Interviewer: What surface does this minibinder cover on its target, a DUF6415 family natural product biosynthesis protein from Streptomyces?

The target sequence is: MSAAQQTRATAEMVRDSDLALSLISRHDIAGAEAGEVRERLRGHVNALLVPASTFADSLADSRAKDIAQATVEHARRVAEEREGDPEATLRLLAKSVTLLLRYASDERRRQAT

The starting binder, 84 residues long, is: MDLLEKFDDNPEAQEFLKEAIKELLDEVENSKEDNAEKVAKIVRFKLAEKISKSDNIALDAAAFLLAKQMGEYKKELKKKEAKQ

Here is the predicted structure of the unmutated complex.
């Protein structure tokens, strides 16, 4: 993946997380737009799992490692679950993408050093 | 509690865990569901609103770990009933 393509992917993920929060604040959860945003966010979580889990696994044995691994596993379970409350799912997916982007960024920095 | 000790340096996560245990333990004990993963799923979704309203990354981890612990607790509770 090129640097330009990676930048576009990250911007799309941030945009979709912000859009999810906007839809929630407007109580616009039941429509097709909210459904499409949920599905895009699931895709974003799935795309971030490898770099985020690689970062979490790279940490020394510690509470911080345990917490990072649990955070990644929580995001994985949220993305897999299809029968949860639609608003709760949208909220959790948006937060998960934000958290996994932080870990993925940390992994890129770790590999650059 | 081992779980509370993991979050010694995070007062928000400790308060979240104490409130979640208080609210959900009886519900888990009295639920007909006794599969550990299905119990964990139920707990995670019941905690979703509180998690999503906070920027604290530790809450997502705390919810996942508590849900897993409650699922295993229910499985062990059912196992003890089967021995009686």
């Amino acid at each position: 993946m090129s640097a330009a393509q990676q930048t576009r992917a990250t911007a799309e993920m941030v945009r979709d997380s912000d859009l999810a929060l906007s839809l929630i604040s407007r109580h616009d959860i039941a429509g097709a737009e909210a459904g499409e945003v949920r599905e895009r966010l699931r895709g974003h979580v799935n795309a971030l799992l490898v770099p985020a889990s690689t970062f979490a696994d790279s940490l020394a044995d510690s509470r911080a490692k345990d917490i990072a691994q649990a955070t990644v596993e929580h995001a994985r379970r949220v993305a897999e679950e299809r029968e949860g409350d639609p608003e709760a799912t949208l909220r959790l997916l948006a937060k998960s993408v934000t958290l996994l982007l932080r870990y993925a960024s940390d992994e890129r920095r770790r590999q650059a050093t | 509690m081992d779980l509370l000790e993991k979050f010694d340096d995070n007062p928000e996560a400790q308060e979240f865990l104490k409130e979640a245990i208080k609210e959900l333990l009886d519900e888990v004990e009295n639920s007909k569901e006794d599969n550990a993963e299905k119990v964990a799923k139920i707990v995670r979704f019941k905690l979703a609103e509180k998690i999503s309203k906070s920027d604290n990354i530790a809450l997502d981890a705390a919810a996942f770990l508590l849900a897993k612990q409650m699922g295993e607790y229910k499985k062990e509770l059912k196992k003890k009933e089967a021995k009686q």

Designer: It covers a mostly helical face and an adjoining acidic loop. The target's Arg63, Asp66 and Ile67 lie at one end, Ala70, His74, Leu92 and Lys95 occupy the middle, and the loop carries Glu81, Glu83 and Asp85. The binder meets them mainly with its first, third and fourth helices. All structures and binding outcomes here are computational estimates, and none has been measured.

Interviewer: The first round is K6L, in the binder's first helix. What happens?

Designer: Computed binding goes up sharply. The binder's Lys6 forms a salt bridge with the target's Asp66, whereas Leu6 rests against the target's Arg63 and Ile67. Leucine probably suits the nonpolar surface offered by the isoleucine and the arginine's carbon chain. Farther away, binder Lys41 gains a salt bridge to target Glu83. This variant becomes the incumbent, the best design so far, on which the next edit is made.

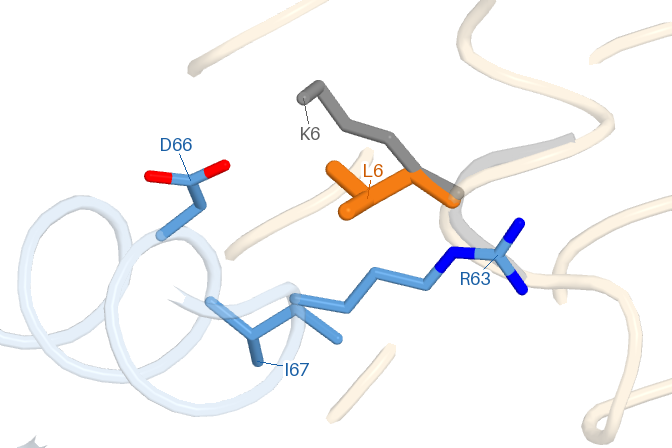
K6L is shown with the old side chain in gray, the new one in orange, and target Arg63, Asp66 and Ile67 in blue. In every panel, a dashed line is a polar contact in that particular model; the description keeps to bonds found in a majority of the models.

Interviewer: What about D8K, in the loop just after that helix?

Designer: It is predicted to boost binding, and it is carried forward. Binder Asp8 has a salt bridge with target Arg63, while Lys8 lies against that arginine, bringing two positive charges together. That exchange does not explain the gain, though a new backbone hydrogen bond between binder Leu6 and target Arg63 may contribute.

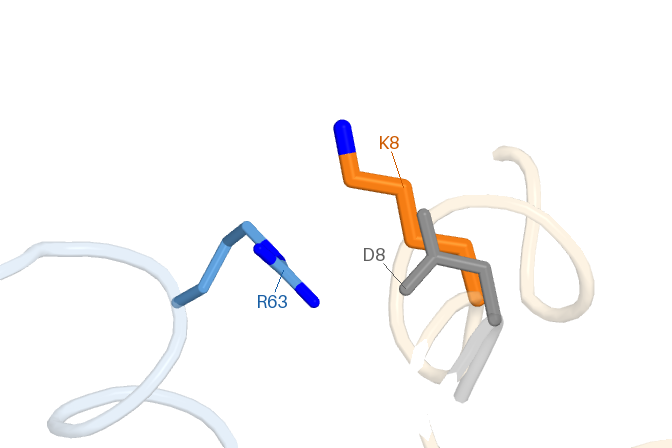
D8K is shown beside target Arg63.

Interviewer: How does A48L in the third helix fare together with D60K in the fourth?

Designer: The pair is expected to make a much weaker binder. In the incumbent, Ala48 only grazes target Leu92, while Asp60 lies against target His74 and forms a salt bridge with target Lys95. The variant has no reliably predicted bound arrangement. Crowding by leucine and repulsion between lysines are both plausible, but this round cannot separate them.

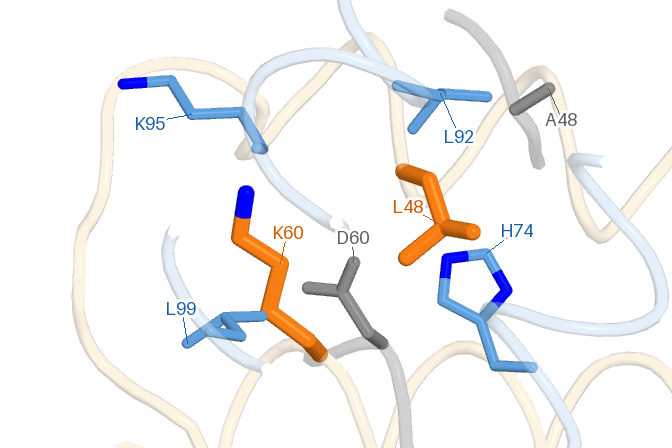
D60K and A48L are shown with target His74, Leu92, Lys95 and Leu99.

Interviewer: And F45K in the third helix, with S54N in the following loop?

Designer: Computed binding is about level, so the incumbent stays. Binder Phe45 covers target Glu81, Glu83 and Gly84, whereas Lys45 hardly reaches the two glutamates. Binder Asn54 keeps the serine's backbone hydrogen bond to target Lys95. The salt bridge from binder Lys41 to target Glu83 disappears, which suggests some latitude along the acidic loop.

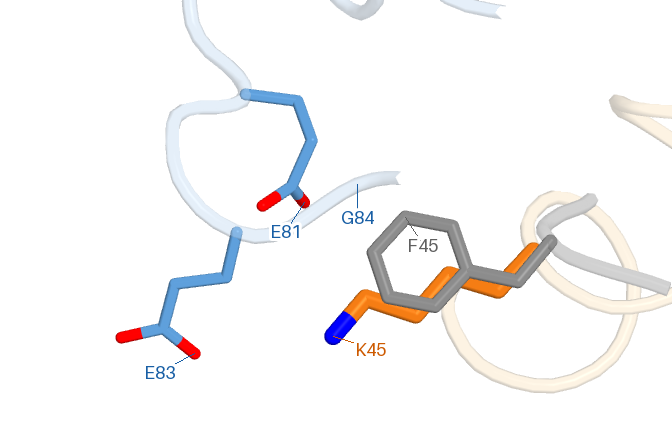
F45K is shown near target Glu81, Glu83 and Gly84.

Interviewer: What does A61Y do in the fourth helix?

Designer: It is predicted to diminish binding greatly. Binder Ala61 sits against target Ala70, and with tyrosine there the complex cannot be modelled with confidence. Two alanines let helices approach closely, so I infer that an aromatic ring has too little room.

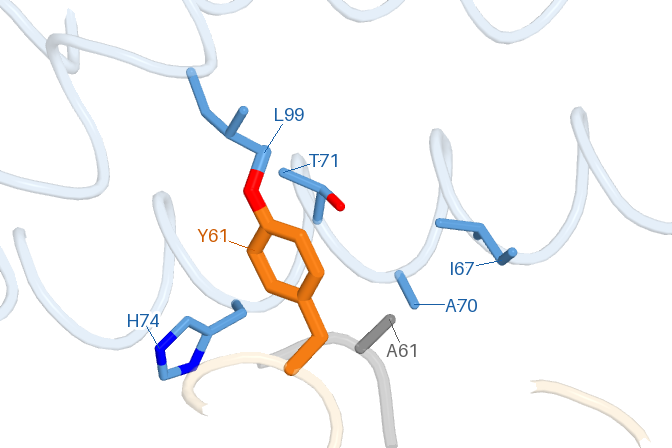
A61Y is shown among target Ile67, Ala70, Thr71, His74 and Leu99.

Interviewer: Suppose S52G in the third helix comes with L65F in the fourth?

Designer: Computed binding goes down steeply. Binder Ser52 contacts target Arg91 and Leu92, while Gly52 only skims the surface. Binder Phe65 touches target Ala70, as the leucine does, and binder Phe45 trades target Glu83 for Ala88 and Leu92. Glycine may loosen its helix, or phenylalanine may shift the fit, but neither edit can be blamed alone.

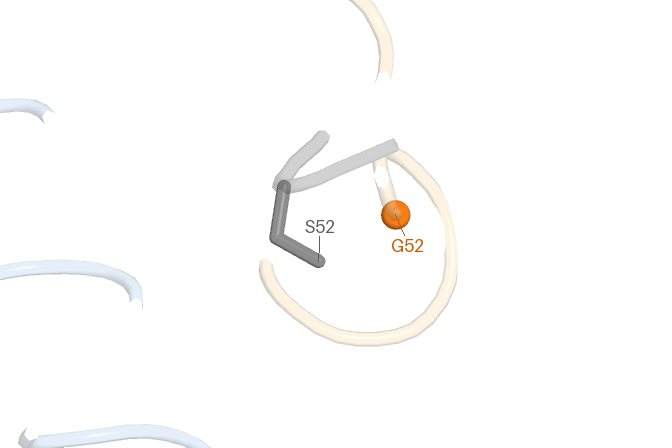
S52G is shown with the old binder laid onto the new pose and no target residue near enough to draw.

Interviewer: What comes of E49K with F64Y, again in the third and fourth helices?

Designer: This variant is predicted to bind more tightly and becomes the incumbent, keeping K6L and D8K. Binder Glu49 scarcely meets target Ala88, whereas Lys49 reaches target Asp85. Binder Tyr64 retains the phenylalanine's contacts with target Ala70, Glu73 and His74. Removing a negative charge near the acidic loop could help, as could adding a hydroxyl near polar residues, so the credit belongs to the pair.

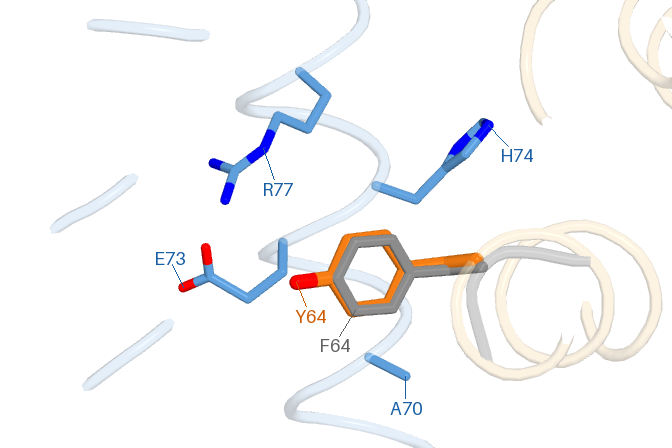
F64Y is shown with target Ala70, Glu73, His74 and Arg77.

Interviewer: Staying at that position, what about Y64E?

Designer: It is expected to be a weaker binder, so tyrosine stays. Binder Glu64 still touches target Glu73 and His74, but loses Ala70 and puts its negative charge beside that of Glu73. An uncharged ring seems better suited to this patch. Binder Lys41 also loses its contacts with the acidic loop.

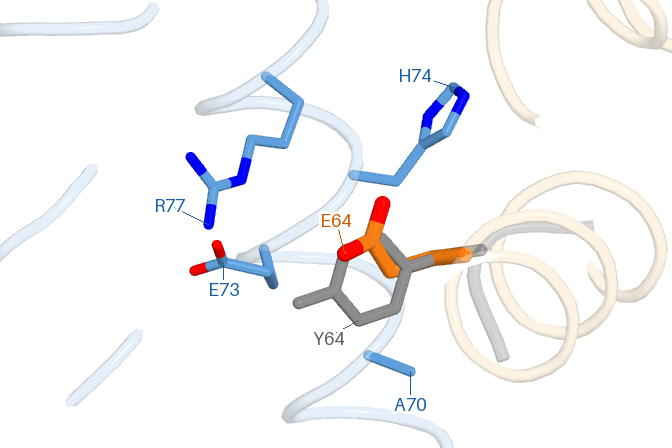
Y64E is shown against target Ala70, Glu73, His74 and Arg77.

Interviewer: How do K41D and I51N, both in the third helix, turn out?

Designer: Together they are predicted to diminish binding severely. The incumbent's Lys41 touches target Glu81 and pairs with Glu83, while its Ile51 nestles against target His74 and Leu92. No dependable pose emerges for the variant. Aspartate could repel the acidic loop and asparagine could cost nonpolar packing, but their shares are unresolved here.

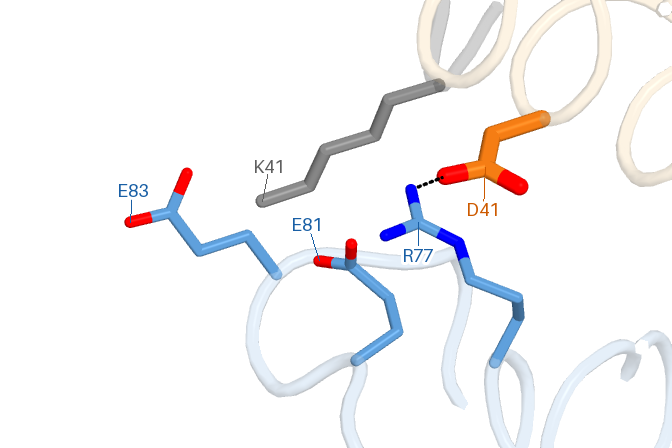
K41D is shown near target Arg77, Glu81 and Glu83.

Interviewer: What does D60K do by itself?

Designer: Computed binding goes far down. Binder Asp60 contacts target His74 and Lys95, but with lysine in its place the binder has no convincing predicted placement. A likely reason is that a positive charge now faces target Lys95. This edit needs no help from A48L to cause a large loss.

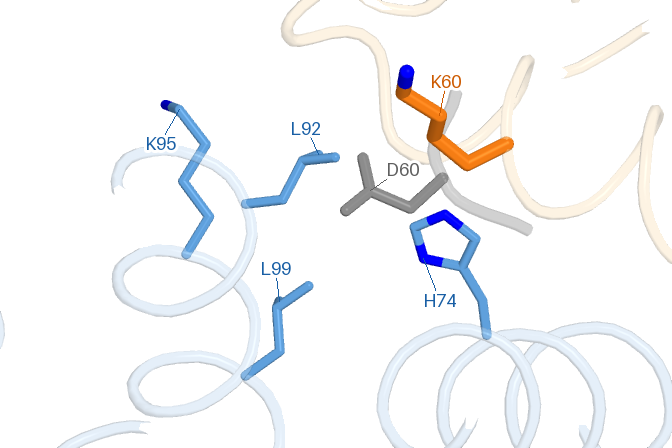
D60K is shown among target His74, Leu92, Lys95 and Leu99.

Interviewer: And A61R, next door?

Designer: That design is predicted to bind much more weakly. Binder Arg61 keeps the alanine's contact with target Ala70, adds His74 and hydrogen bonds to Thr71. However, binder Leu6 and Phe7 lose their packing against target Arg63 and Ile67, respectively, and binder Glu37 loses its salt bridge to target Arg77. The long side chain appears to gain local contacts by disturbing the wider fit.

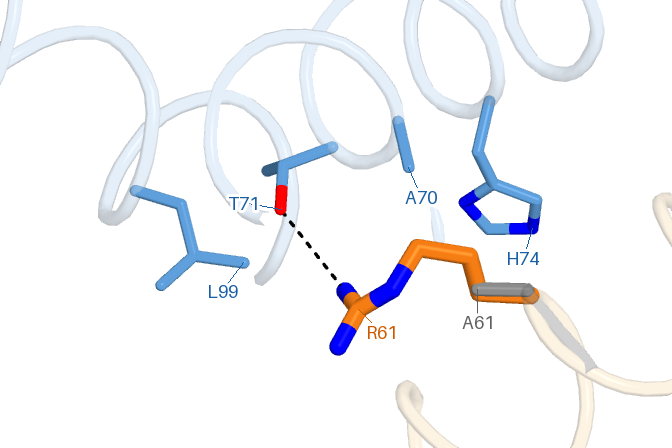
A61R is shown with target Ala70, Thr71, His74 and Leu99, the old binder laid onto the new pose.

Interviewer: Back in the third helix, what about K41T with I51L?

Designer: A far weaker binder is expected. Binder Thr41 lacks the lysine's salt bridge to target Glu83 and only brushes Glu81. Binder Leu51 keeps the backbone hydrogen bond to target Lys95 but loses the isoleucine's packing against His74 and Leu92. Side-chain shape may matter there, although the simultaneous loss of charge prevents a firm conclusion.

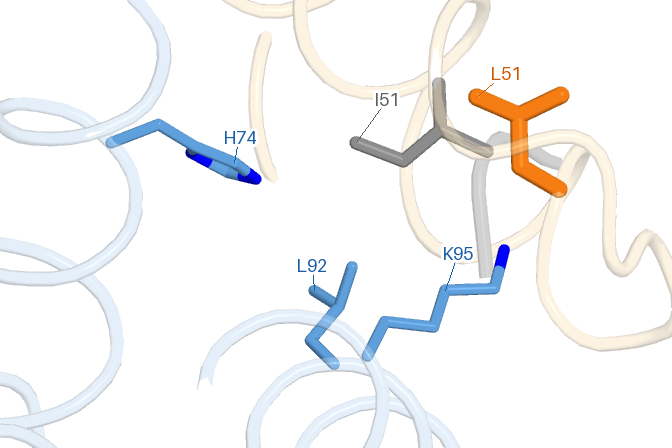
I51L is shown beside target His74, Leu92 and Lys95.

Interviewer: What happens with L6F in the first helix and R44A in the third?

Designer: Computed binding goes down by a wide margin. Binder Leu6 lies against target Arg63, Asp66 and Ile67, and binder Arg44 leans on target Arg77 while forming a salt bridge with Glu81. The new complex is too uncertain to read contacts from. Alanine cannot make that bridge and phenylalanine may be too bulky, so either or both could be responsible.

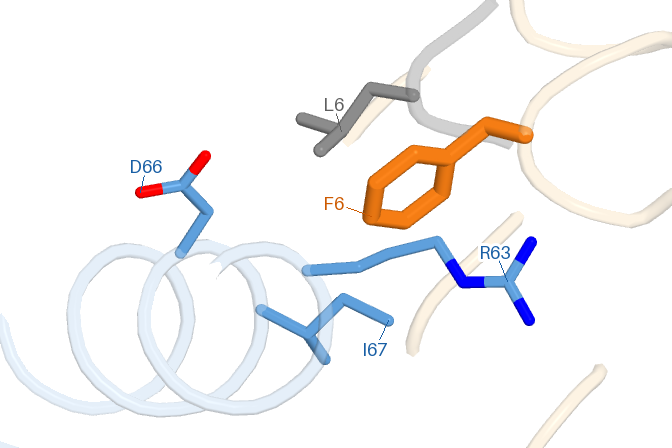
L6F is shown with target Arg63, Asp66 and Ile67.

Interviewer: How does A61L compare with the incumbent?

Designer: It is predicted to bind far more weakly. Binder Leu61 still meets target Ala70, but binder Leu6 loses target Asp66 and binder Phe7 loses target Ile67. Aromatic, charged and aliphatic replacements for this alanine all fare badly, which points to size as the shared problem.

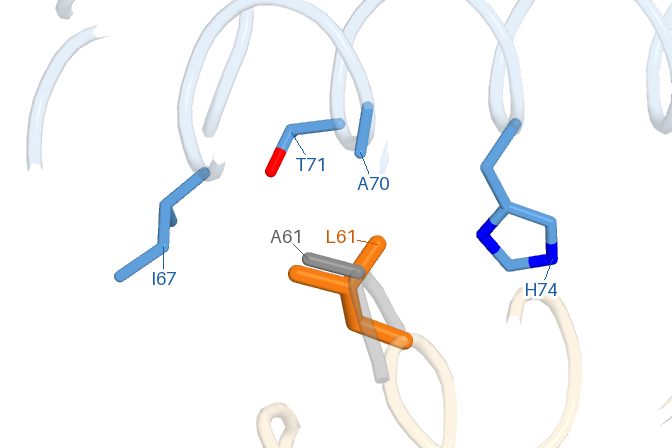
A61L is shown among target Ile67, Ala70, Thr71 and His74.

Interviewer: And I51N on its own?

Designer: That edit is predicted to diminish binding greatly. Binder Ile51 contacts target His74 and Leu92 and has a backbone hydrogen bond to Lys95, whereas Asn51 makes only glancing contact with that lysine. A polar amide seems a poor substitute for a branched hydrocarbon here, even with binder Lys41 retained.

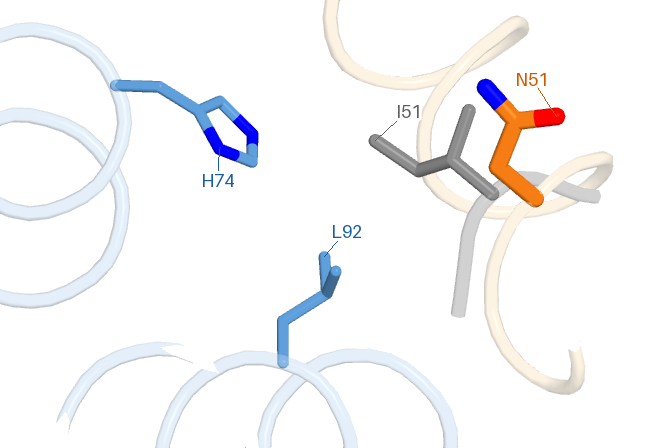
I51N is shown beside target His74 and Leu92.

Interviewer: What about D60L in the fourth helix?

Designer: Computed binding is essentially unchanged, and the incumbent keeps Asp60. Binder Leu60 gives up the salt bridge to target Lys95 but stays against His74 and gains a backbone hydrogen bond to it. The bridge therefore looks replaceable, and the trouble with D60K probably lies more in adding lysine than in removing aspartate.

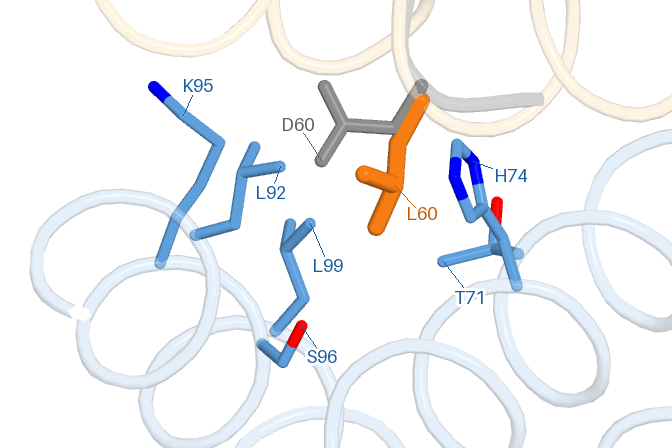
D60L is shown with target Thr71, His74, Leu92, Lys95, Ser96 and Leu99.

Interviewer: What does K49N do in the third helix?

Designer: It is predicted to bind about as tightly, so the incumbent stands. Binder Lys49 rests on target Asp85, while Asn49 hardly reaches Asp85 or Ala88. The lysine's contact thus seems dispensable. The earlier gain from E49K with F64Y could reflect removing the glutamate, adding the tyrosine, or both.

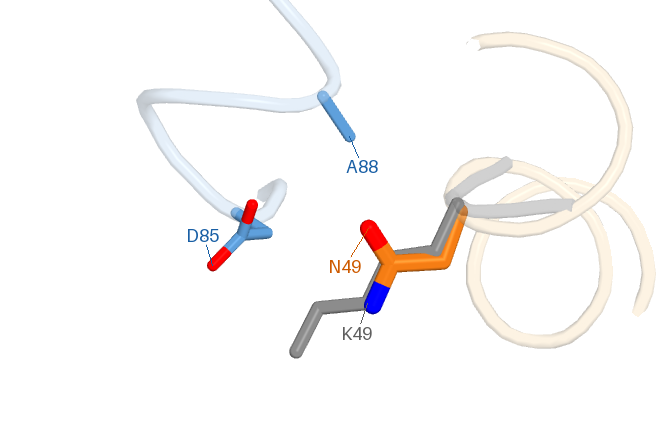
K49N is shown near target Asp85 and Ala88.

Interviewer: Which design ranks highest overall?

Designer: The one carrying K6L, D8K, E49K and F64Y. It is expected to be a much stronger binder than the start, and its interface is modelled with confidence.

Its sequence is: MDLLELFKDNPEAQEFLKEAIKELLDEVENSKEDNAEKVAKIVRFKLAKKISKSDNIALDAAAYLLAKQMGEYKKELKKKEAKQ

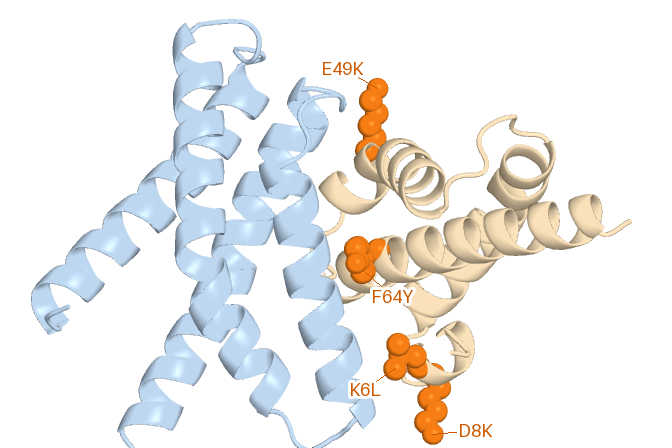
The whole final complex is shown with the target in pale blue, the binder in pale orange and the side chains that differ from the start as orange spheres.

Interviewer: So what does this target want from a binder?

Designer: In the middle, the predictions favor a close nonpolar fit, with binder Ile51 against target His74 and Leu92, and a small binder Ala61 against target Ala70. They prefer an aromatic ring to glutamate at binder position 64, and accept aspartate or leucine at 60. At the target's Arg63 and Ile67 end, they favor leucine over lysine at binder position 6 and, for unclear reasons, lysine over aspartate at 8.

Along the acidic loop, binder positions 45 and 49 appear tolerant. Binder Lys41 and Arg44 supply complementary charges there and seem worth keeping, as do Ala48, Ser52 and Leu65 elsewhere, though the evidence for all five comes only from paired edits. The predictions most clearly disfavor a binder with bulk at 61, polar asparagine at 51, a positive charge at 60 or a negative charge at 64.